Target, a putative transcriptional regulator from Alcanivoracaceae: MPSSDTRDKIVAAALATFVEKGVASATMQAIRERAEVSNGSLFHFFANKQSLCEAVYLEGVRDYQSGLAAQLDQGGGARDVVAAVLRYHLEWTEGNRDWARFLSERGYTGWGEDLARQVEQANTALMSTVSAWVRRHVAEGTLKPVLSPEVVVATLLGPAQLLCRAWLASESAAAPTTHLRELVAVTWSALAA

Starting design, a 63-residue minibinder: MKPDRGLSDAILASVAFAADFFGEWFEDIARKLFGFDSVEELRRFKSRFKSPEELAEYLRRER

This is the structural model for those sequences.
């Protein structure tokens, strides 16, 4: 029986191939060759390119969001959490360039119902965590009381993601973490009561 | 250069131009913040602008 290590090799190879060639041009054979696995092993885990693409996408979403939620759950002052969230976003992007590129592209539509449901569930759980964090710090008087959770998320992640997009598009751009101190200062100024 | 031109304009522009990193989550947030009934309306509106800076300037002028 193929192992979970074999599945991980297939997912990693698929991600690299999708980023290198695009989803449309990628083939199961190219992925199998990159992963250095047999056809039997490949098709044991993934019936077709779409199911593999969906798995790569979902694993990226879950990996990123679990770490982000951990930053929000850590406790402490609101400014320290803002800094931790921003650091996490920038560092995750720098450490996961292929996944960040794959997740950031609007190339794939027509997700199966099961994938769409799982992504929606993950996003809902993350927003619930954000909402609880916002509510607590508004009650404590450290965040502006008129901000909806949606505006807080937009403020917290929008500019950071634009910096990351620019870096992902250019091999010569400074690493996003170079801007961390300034980004924290600007973001906190926008959120603080 | 990233001047502080009123963070709310910058936030609106950034959300409109942020990749759909979390699925369609940011697009739906942007839709709500701009007051569109659908993501398709947001996409059509956004297509008028080549950059976050251009959109932010438009928003400032419409104030």
């Amino acid at each position: 029986m193929p192992s979970s290590d074999t599945r991980d090799k297939i997912v990693a190879a698929a991600l690299a191939t999708f980023v290198e060639k695009g989803v449309a041009s990628a083939t199961m054979q190219a992925i199998r060759e990159r992963a250095e696995v047999s056809n039997g092993s490949l098709f044991h885990f993934f019936a077709n390119k779409q199911s593999l693409c969906e798995a790569v996408y979902l694993e990226g979403v879950r990996d990123y969001q679990s770490g982000l939620a951990a930053q929000l759950d850590q406790g402490g002052g609101a400014r320290d959490v803002v800094a931790a969230v921003l650091r996490y976003h920038l560092e995750w992007t720098e450490g996961n360039r292929d996944w960040a590129r794959f997740l950031s592209e609007r190339g794939y539509t027509g997700w199966g119902e099961d994938l769409a449901r799982q992504v929606e569930q993950a996003n809902t759980a993350l927003m619930s965590t954000v909402s609880a964090w916002v509510r607590r710090h508004v009650a404590e008087g450290t965040l502006k009381p008129v901000l909806s959770p949606e505006v807080v998320v937009a403020t917290l992640l929008g500019p950071a993601q634009l910096l990351c997009r620019a870096w992902l598009a250019s091999e010569s751009a400074a690493a996003p973490t170079t801007h961390l101190r300034e980004l924290v200062a600007v973001t906190w100024s926008a959120l603080a009561a | 250069m990233k001047p502080d031109r009123g963070l709310s304009d910058a936030i609106l522009a950034s959300v409109a131009f942020a990749a759909d990193f979390f699925g369609e989550w940011f697009e739906d947030i942007a839709r709500k913040l701009f007051g569109f009934d659908s993501v398709e309306e947001l996409r059509r509106f956004k297509s008028r602008f080549k950059s976050p800076e251009e959109l932010a300037e438009y928003l400032r002028r419409e104030r």

The site is a largely helical, nonpolar surface with charged residues around it. The binder's first helix lays I11, S14, V15 and A18 along the target from A154 to L162. The next loop brings binder F21 and F22 to target Y64, and the second helix covers target V153 and L157 with W25, F26 and I29. Binder E27 and K32 form salt bridges with target R106 and E150, respectively.

Every structure and outcome here is computed, with no measured affinity behind it. Each variant is built on and compared with the template, the best design so far.

## Variant 1: R43Y+K46W

R43Y+K46W leaves predicted affinity about the same. Both positions lie in the binder's third helix, and neither new ring makes a lasting target contact. Removing K46 from beside the like-charged target R106 brings no net benefit, even with binder F22 gaining contact with target H89 and Q161. The starting design remains the template.

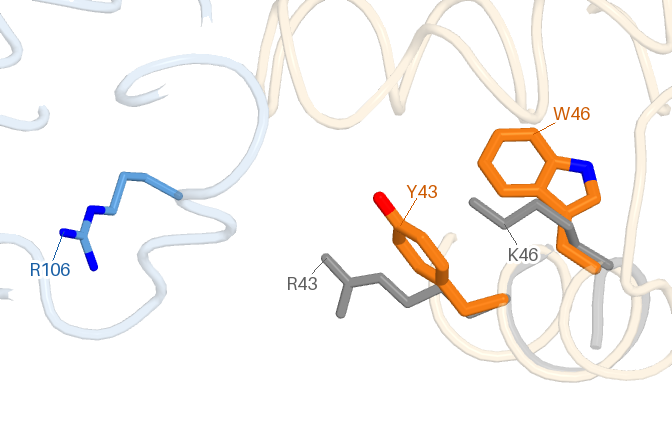
R43Y+K46W near target R106, with old side chains in gray, new ones in orange and the target in blue. In every panel, a dashed line is a polar contact in that particular model; a bond that most other predictions lack is treated as absent in the text.

## Variant 2: S14D

With S14D, predicted affinity falls. The small serine in the first helix rests against target G158 and L162, whereas the variant has no reliable placement on the target. Burying a carboxylate against this uncharged patch is probably costly.

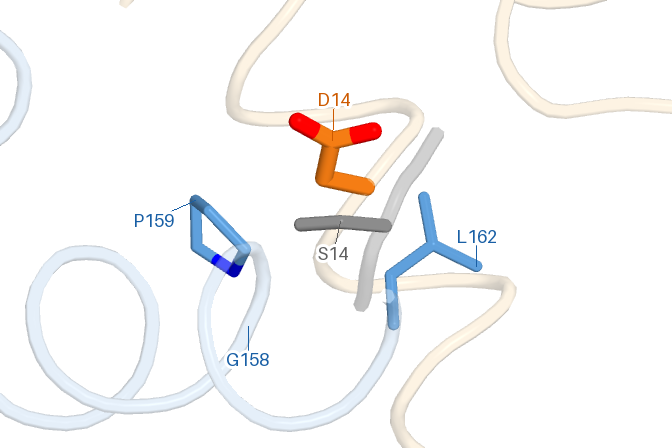
S14D beside target G158, P159 and L162.

## Variant 3: A18V+F22M

A18V+F22M is expected to hurt. In the template, binder A18 meets target Q161, while loop residue F22 lies against target Y64 and L157. The variant's binding mode is uncertain. Branched valine may crowd the first helix, or methionine may replace the flat ring poorly, but the effects cannot be separated.

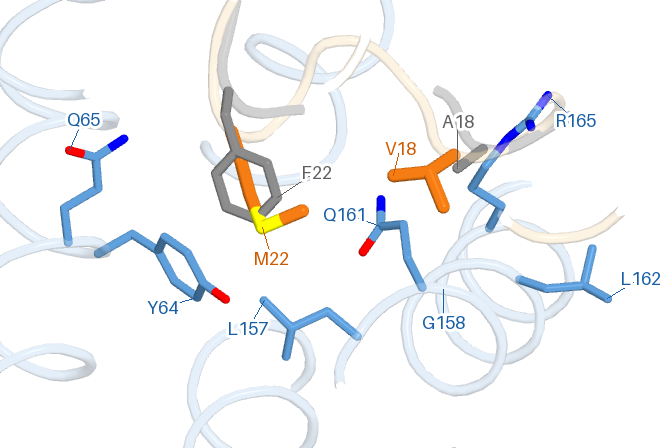
A18V+F22M among target residues including Y64, L157 and Q161.

## Variant 4: S14Y

Predicted affinity falls with S14Y. Serine's fit against target G158 and L162 gives way to a poorly defined complex. Glycine lets a neighboring helix approach closely, so there may be too little room for a tyrosine ring.

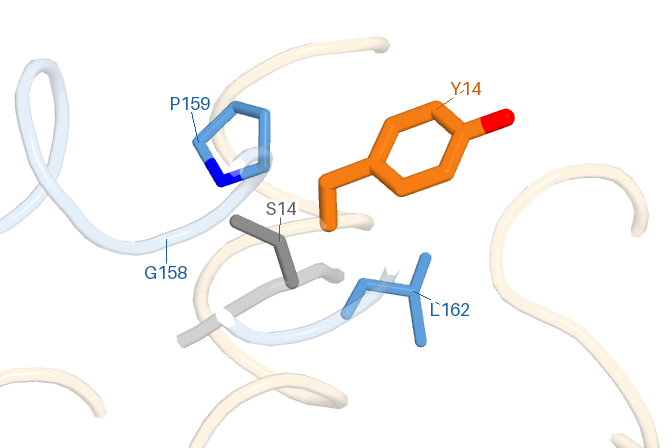
S14Y with target G158, P159 and L162.

## Variant 5: S14K+F22Y

The pair S14K+F22Y is expected to hurt. It puts a long, charged side chain where serine met target G158 and L162, and adds a hydroxyl to the ring beside target Y64 and L157. No dependable arrangement emerges. Lysine is a reasonable suspect given the other substitutions at position 14, though F22Y is not tested alone.

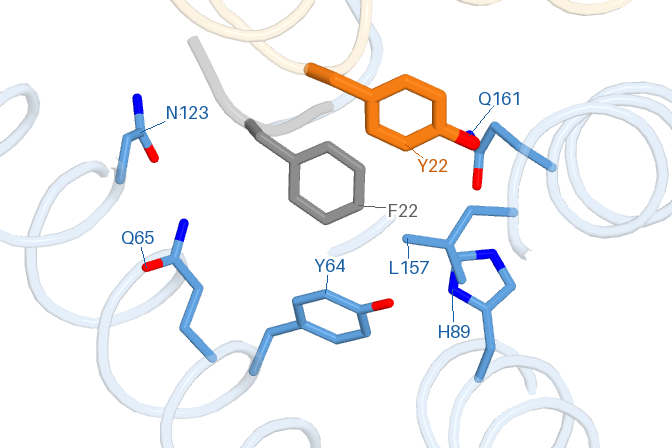
F22Y, with the variant overlaid on the template's pose, near target Y64, H89 and L157.

## Variant 6: I29N

I29N lowers predicted affinity. In the second helix, isoleucine contacts target E150 and V153; where asparagine would settle is unclear. An amide offers less nonpolar surface and needs hydrogen-bond partners, which probably makes it a poor neighbor for valine.

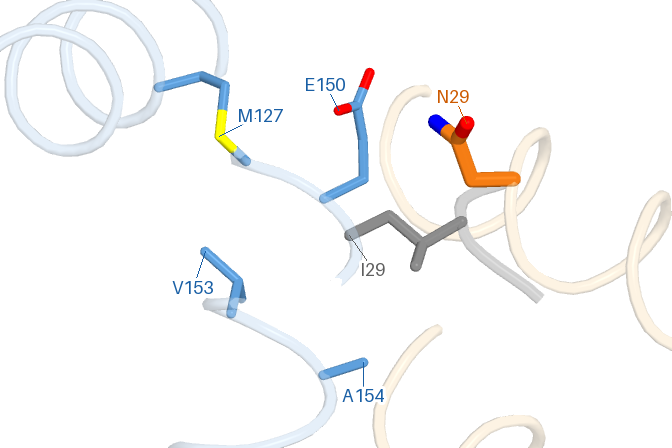
I29N beside target M127, E150, V153 and A154.

## Variant 7: I11S+E27Q

Under I11S+E27Q, predicted affinity falls. Serine shortens the first-helix side chain that covered target A154 and T155, and glutamine removes the second-helix charge that paired with target R106. The variant cannot be placed with confidence, and either loss could be responsible.

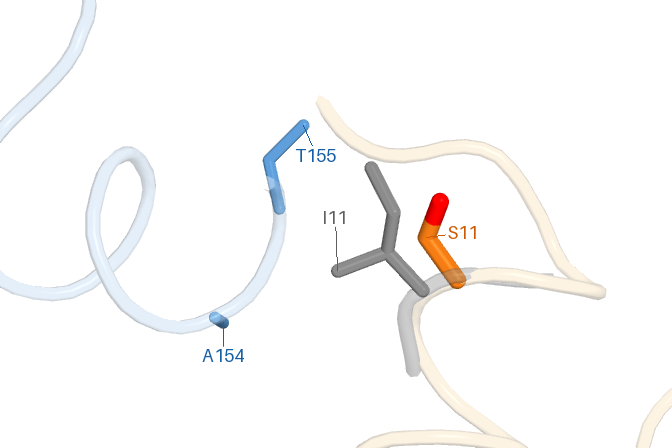
I11S near target A154 and T155, with the variant superimposed on the template's pose.

## Variant 8: A10S+F34L

A10S+F34L is expected to hurt. Neither A10 in the first helix nor F34 in the second consistently touches the target, and the variant's position is unresolved, so contacts do not explain the result. A disturbance of the binder's own fold is one possibility.

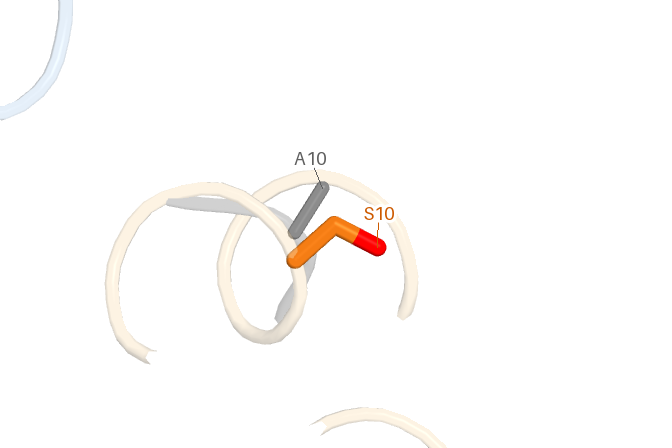
A10S overlaid on the template's pose, with no target residue near enough to draw.

## Variant 9: I29F

Predicted affinity falls when I29F is introduced. The isoleucine sat against target E150 and V153, but the variant finds no convincing fit. Phenylalanine is also hydrophobic, which suggests that size and shape matter here as well as nonpolar character.

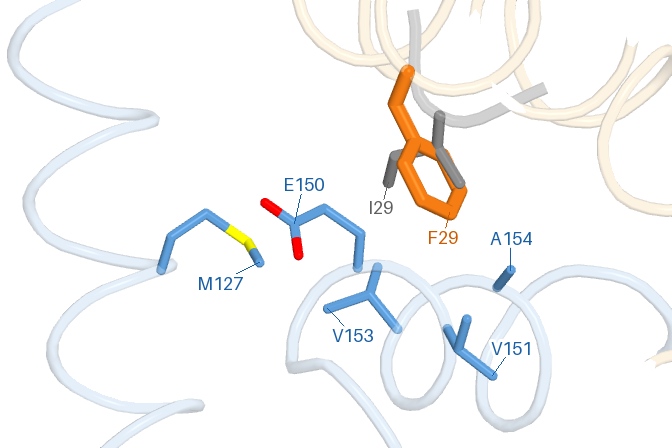
I29F with target M127, E150, V151, V153 and A154.

## Variant 10: L33V

With L33V, predicted affinity rises. Leucine in the second helix only grazes target V151 and A154, whereas valine settles against target E150 and V151. Binder D4 also gains contact with V151, although binder S14 loses target G158 and binder F21 loses target Y64 and W92. The shorter side chain may let this edge of the binder sit closer. This variant becomes the template.

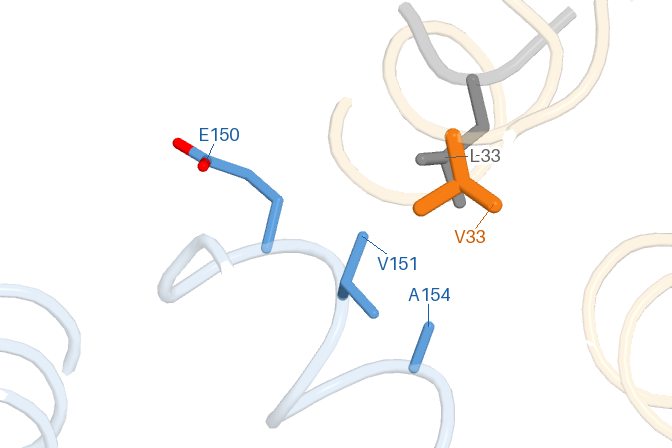
L33V beside target E150, V151 and A154.

## Variant 11: D4Y

D4Y raises predicted affinity sharply. Both the old and new residues reach target V151 from the binder's N-terminal loop, but an aromatic ring probably suits that nonpolar side chain much better than a carboxylate, which prefers water. Binder I29 also picks up target A154. D4Y joins L33V in the template.

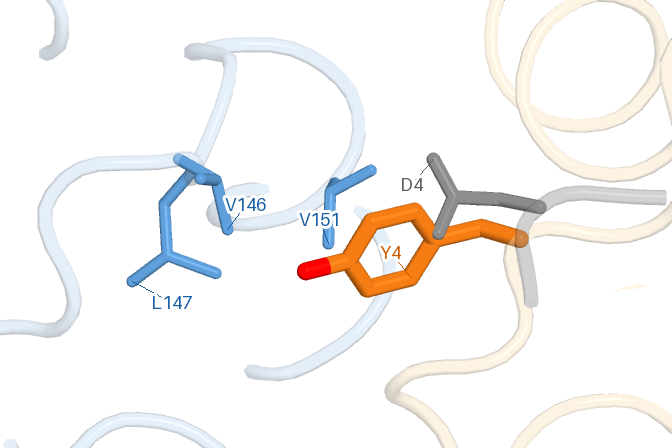
D4Y near target V146, L147 and V151.

## Variant 12: F26Y

F26Y is expected to hurt. Phenylalanine in the second helix covers target V153, A154 and L157. Tyrosine keeps A154 and L157 and hydrogen-bonds to the backbone of target A154 and G158, but loses V153. The new bonds may not repay the cost of stripping water from the hydroxyl and altering the packing, so the template keeps F26.

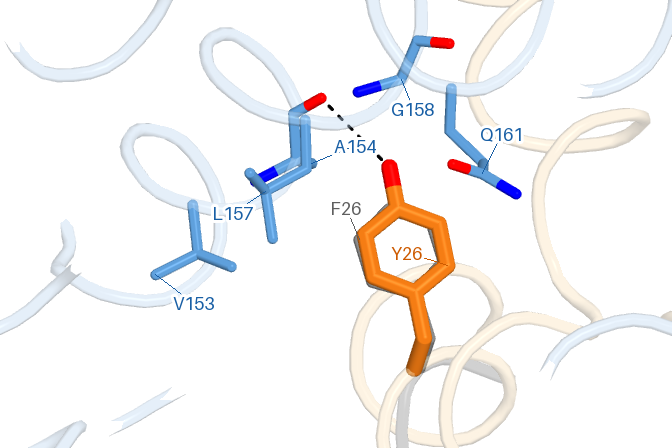
F26Y among target V153, A154, L157, G158 and Q161.

## Variant 13: I29M

Predicted affinity falls steeply with I29M. Methionine still meets target E150 and V153, but trades target A154 for M127. Its flexible chain may fill the space less snugly than compact, branched isoleucine, though the contact changes alone hardly explain so large a drop.

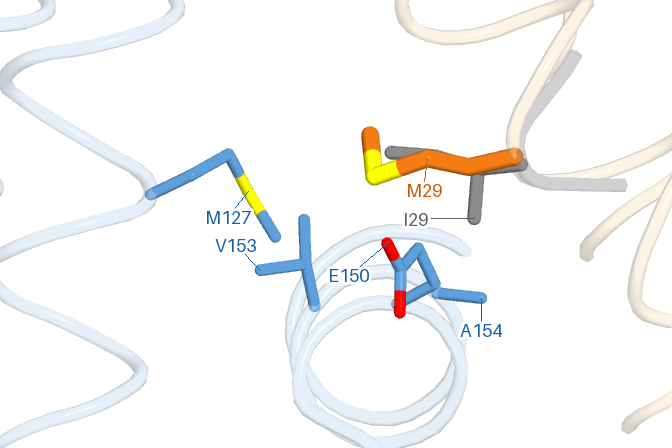
I29M next to target M127, E150, V153 and A154.

## Variant 14: L7V+F17E

L7V+F17E is expected to hurt badly. In the template, loop residue L7 touches target V151 and T155, and F17 in the first helix hydrogen-bonds through its backbone to target R165. The variant has no trustworthy binding mode. Valine may fall short of its partners, or losing the ring may unsettle the binder. Adding a negative charge near an arginine does not rescue the pair.

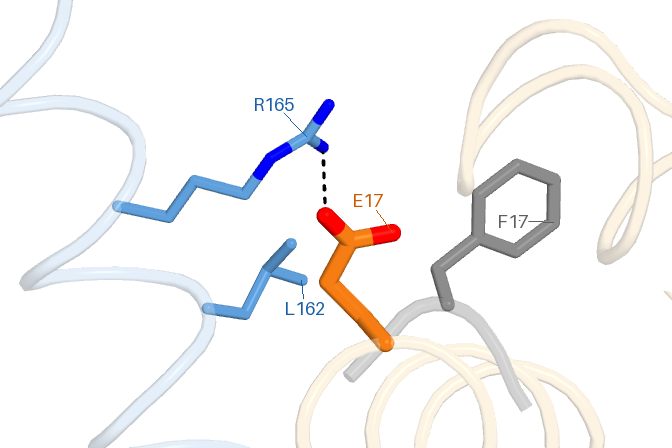
F17E near target L162 and R165.

## Variant 15: F21H+F26I

F21H+F26I brings a large fall in predicted affinity. In the loop, histidine keeps F21's contact with target S104 but loses Q161 and R165. At binder position 26, isoleucine keeps target L157 but loses V153 and A154. Other contacts shift, with binder W25 gaining target L68 and binder L7 losing target T155, for example. Reduced nonpolar coverage is a likely cause, though neither substitution is isolated.

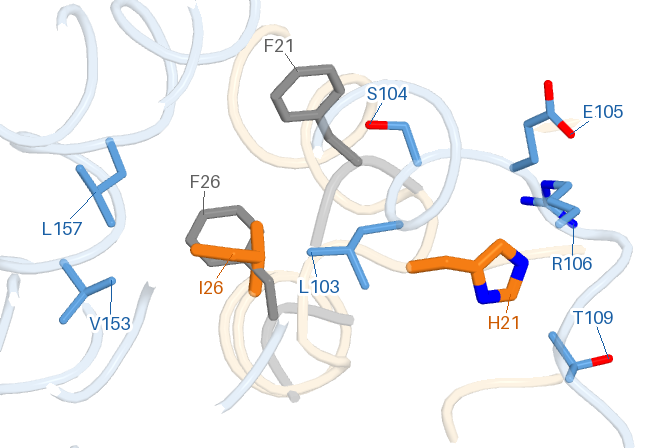
F21H+F26I, with the old binder laid onto the new pose, near target S104, V153 and L157.

## Variant 16: F17L+E24K

Predicted affinity falls with F17L+E24K. Leucine preserves the backbone hydrogen bond to target R165. In the second helix, E24 only brushes target Y108 and T109, and lysine only Y108. Binder A18 loses contact with target G158, hinting at a shift of the first helix, but the contacts do not reveal which substitution is responsible.

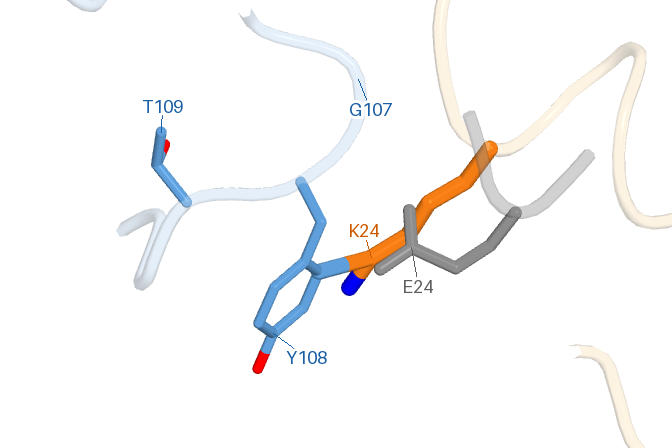
E24K beside target G107, Y108 and T109.

## Variant 17: D20P+L42F

D20P+L42F is expected to help. Loop residue D20 makes only glancing contact with target S104, while proline's backbone accepts a hydrogen bond from target R165. Proline restricts backbone motion and may steady the loop carrying F21 and F22. Position 42, in the third helix, has no lasting target contact before or after, but could contribute through the fold. Neither can be credited alone, and both enter the template.

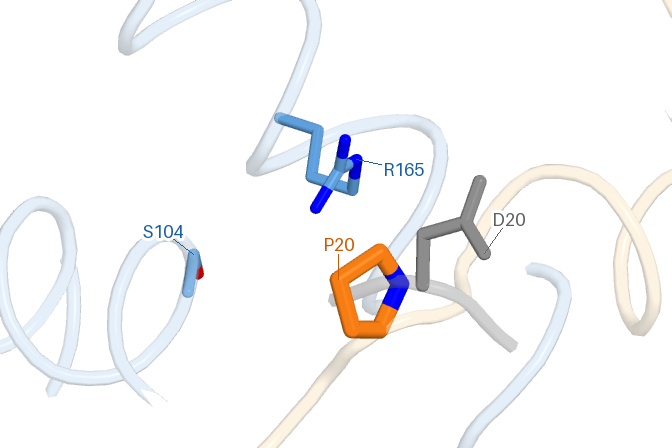
D20P with target S104 and R165.

## Variant 18: I29R

With I29R, predicted affinity falls sharply. Isoleucine's fit against target E150, V153 and A154 is replaced by an uncertain complex. Arginine could in principle pair with E150, but its length and charge probably conflict with a spot where asparagine, phenylalanine and methionine also fare poorly.

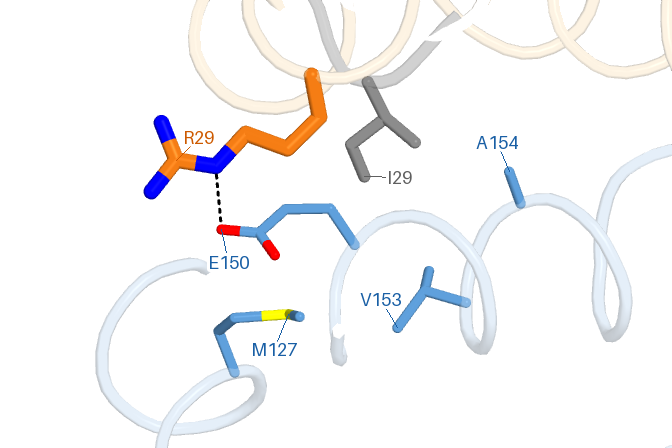
I29R near target M127, E150, V153 and A154.

## The resulting design

The best design carries D4Y+D20P+L33V+L42F. Its predicted affinity is far above that of the start, and its interface is modelled with confidence.

Final sequence: MKPYRGLSDAILASVAFAAPFFGEWFEDIARKVFGFDSVEEFRRFKSRFKSPEELAEYLRRER

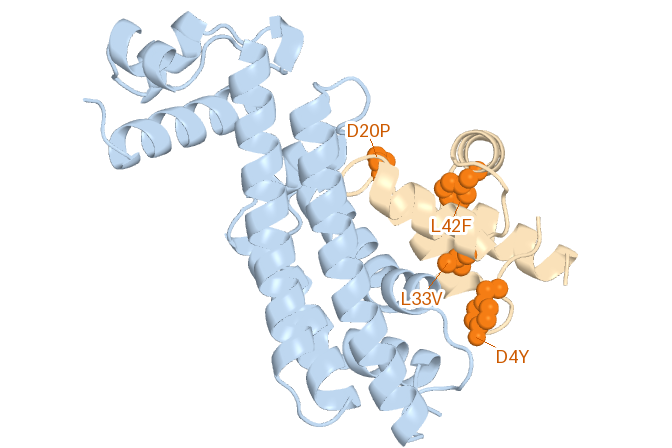
The final complex, with the target in pale blue, the binder in pale orange and the side chains changed from the start as orange spheres.

## What this target wants

The predictions favor an aromatic center. Binder F21 meets target Y64, H89 and Q161, while binder F22 meets target V61, Y64, Q65 and L103. Binder W25 and F26 cover the patch around target V153 and L157. Position 26 prefers phenylalanine to tyrosine despite the hydrogen bonds on offer. Support for phenylalanine at 21 and 22 comes only from contacts and paired substitutions, and W25 is never varied.

Around that center, close fit appears to matter more than bulk. The favored binder has small residues at 14 and 18, nonpolar ones at 7, 11 and 15, and isoleucine at 29. Near target V151, the predictions favor valine at 33 and especially tyrosine at 4. Polar contacts complete the modelled interface, including binder K32 with target E150 and the backbone of binder P20 with target R165, though proline is tested only alongside L42F.

The predictions argue against charge or bulk at binder position 14, a hydroxyl at 26, and polar, charged, aromatic or long flexible side chains at 29. They also counsel care with residues outside the interface, where substitutions can still lower predicted affinity.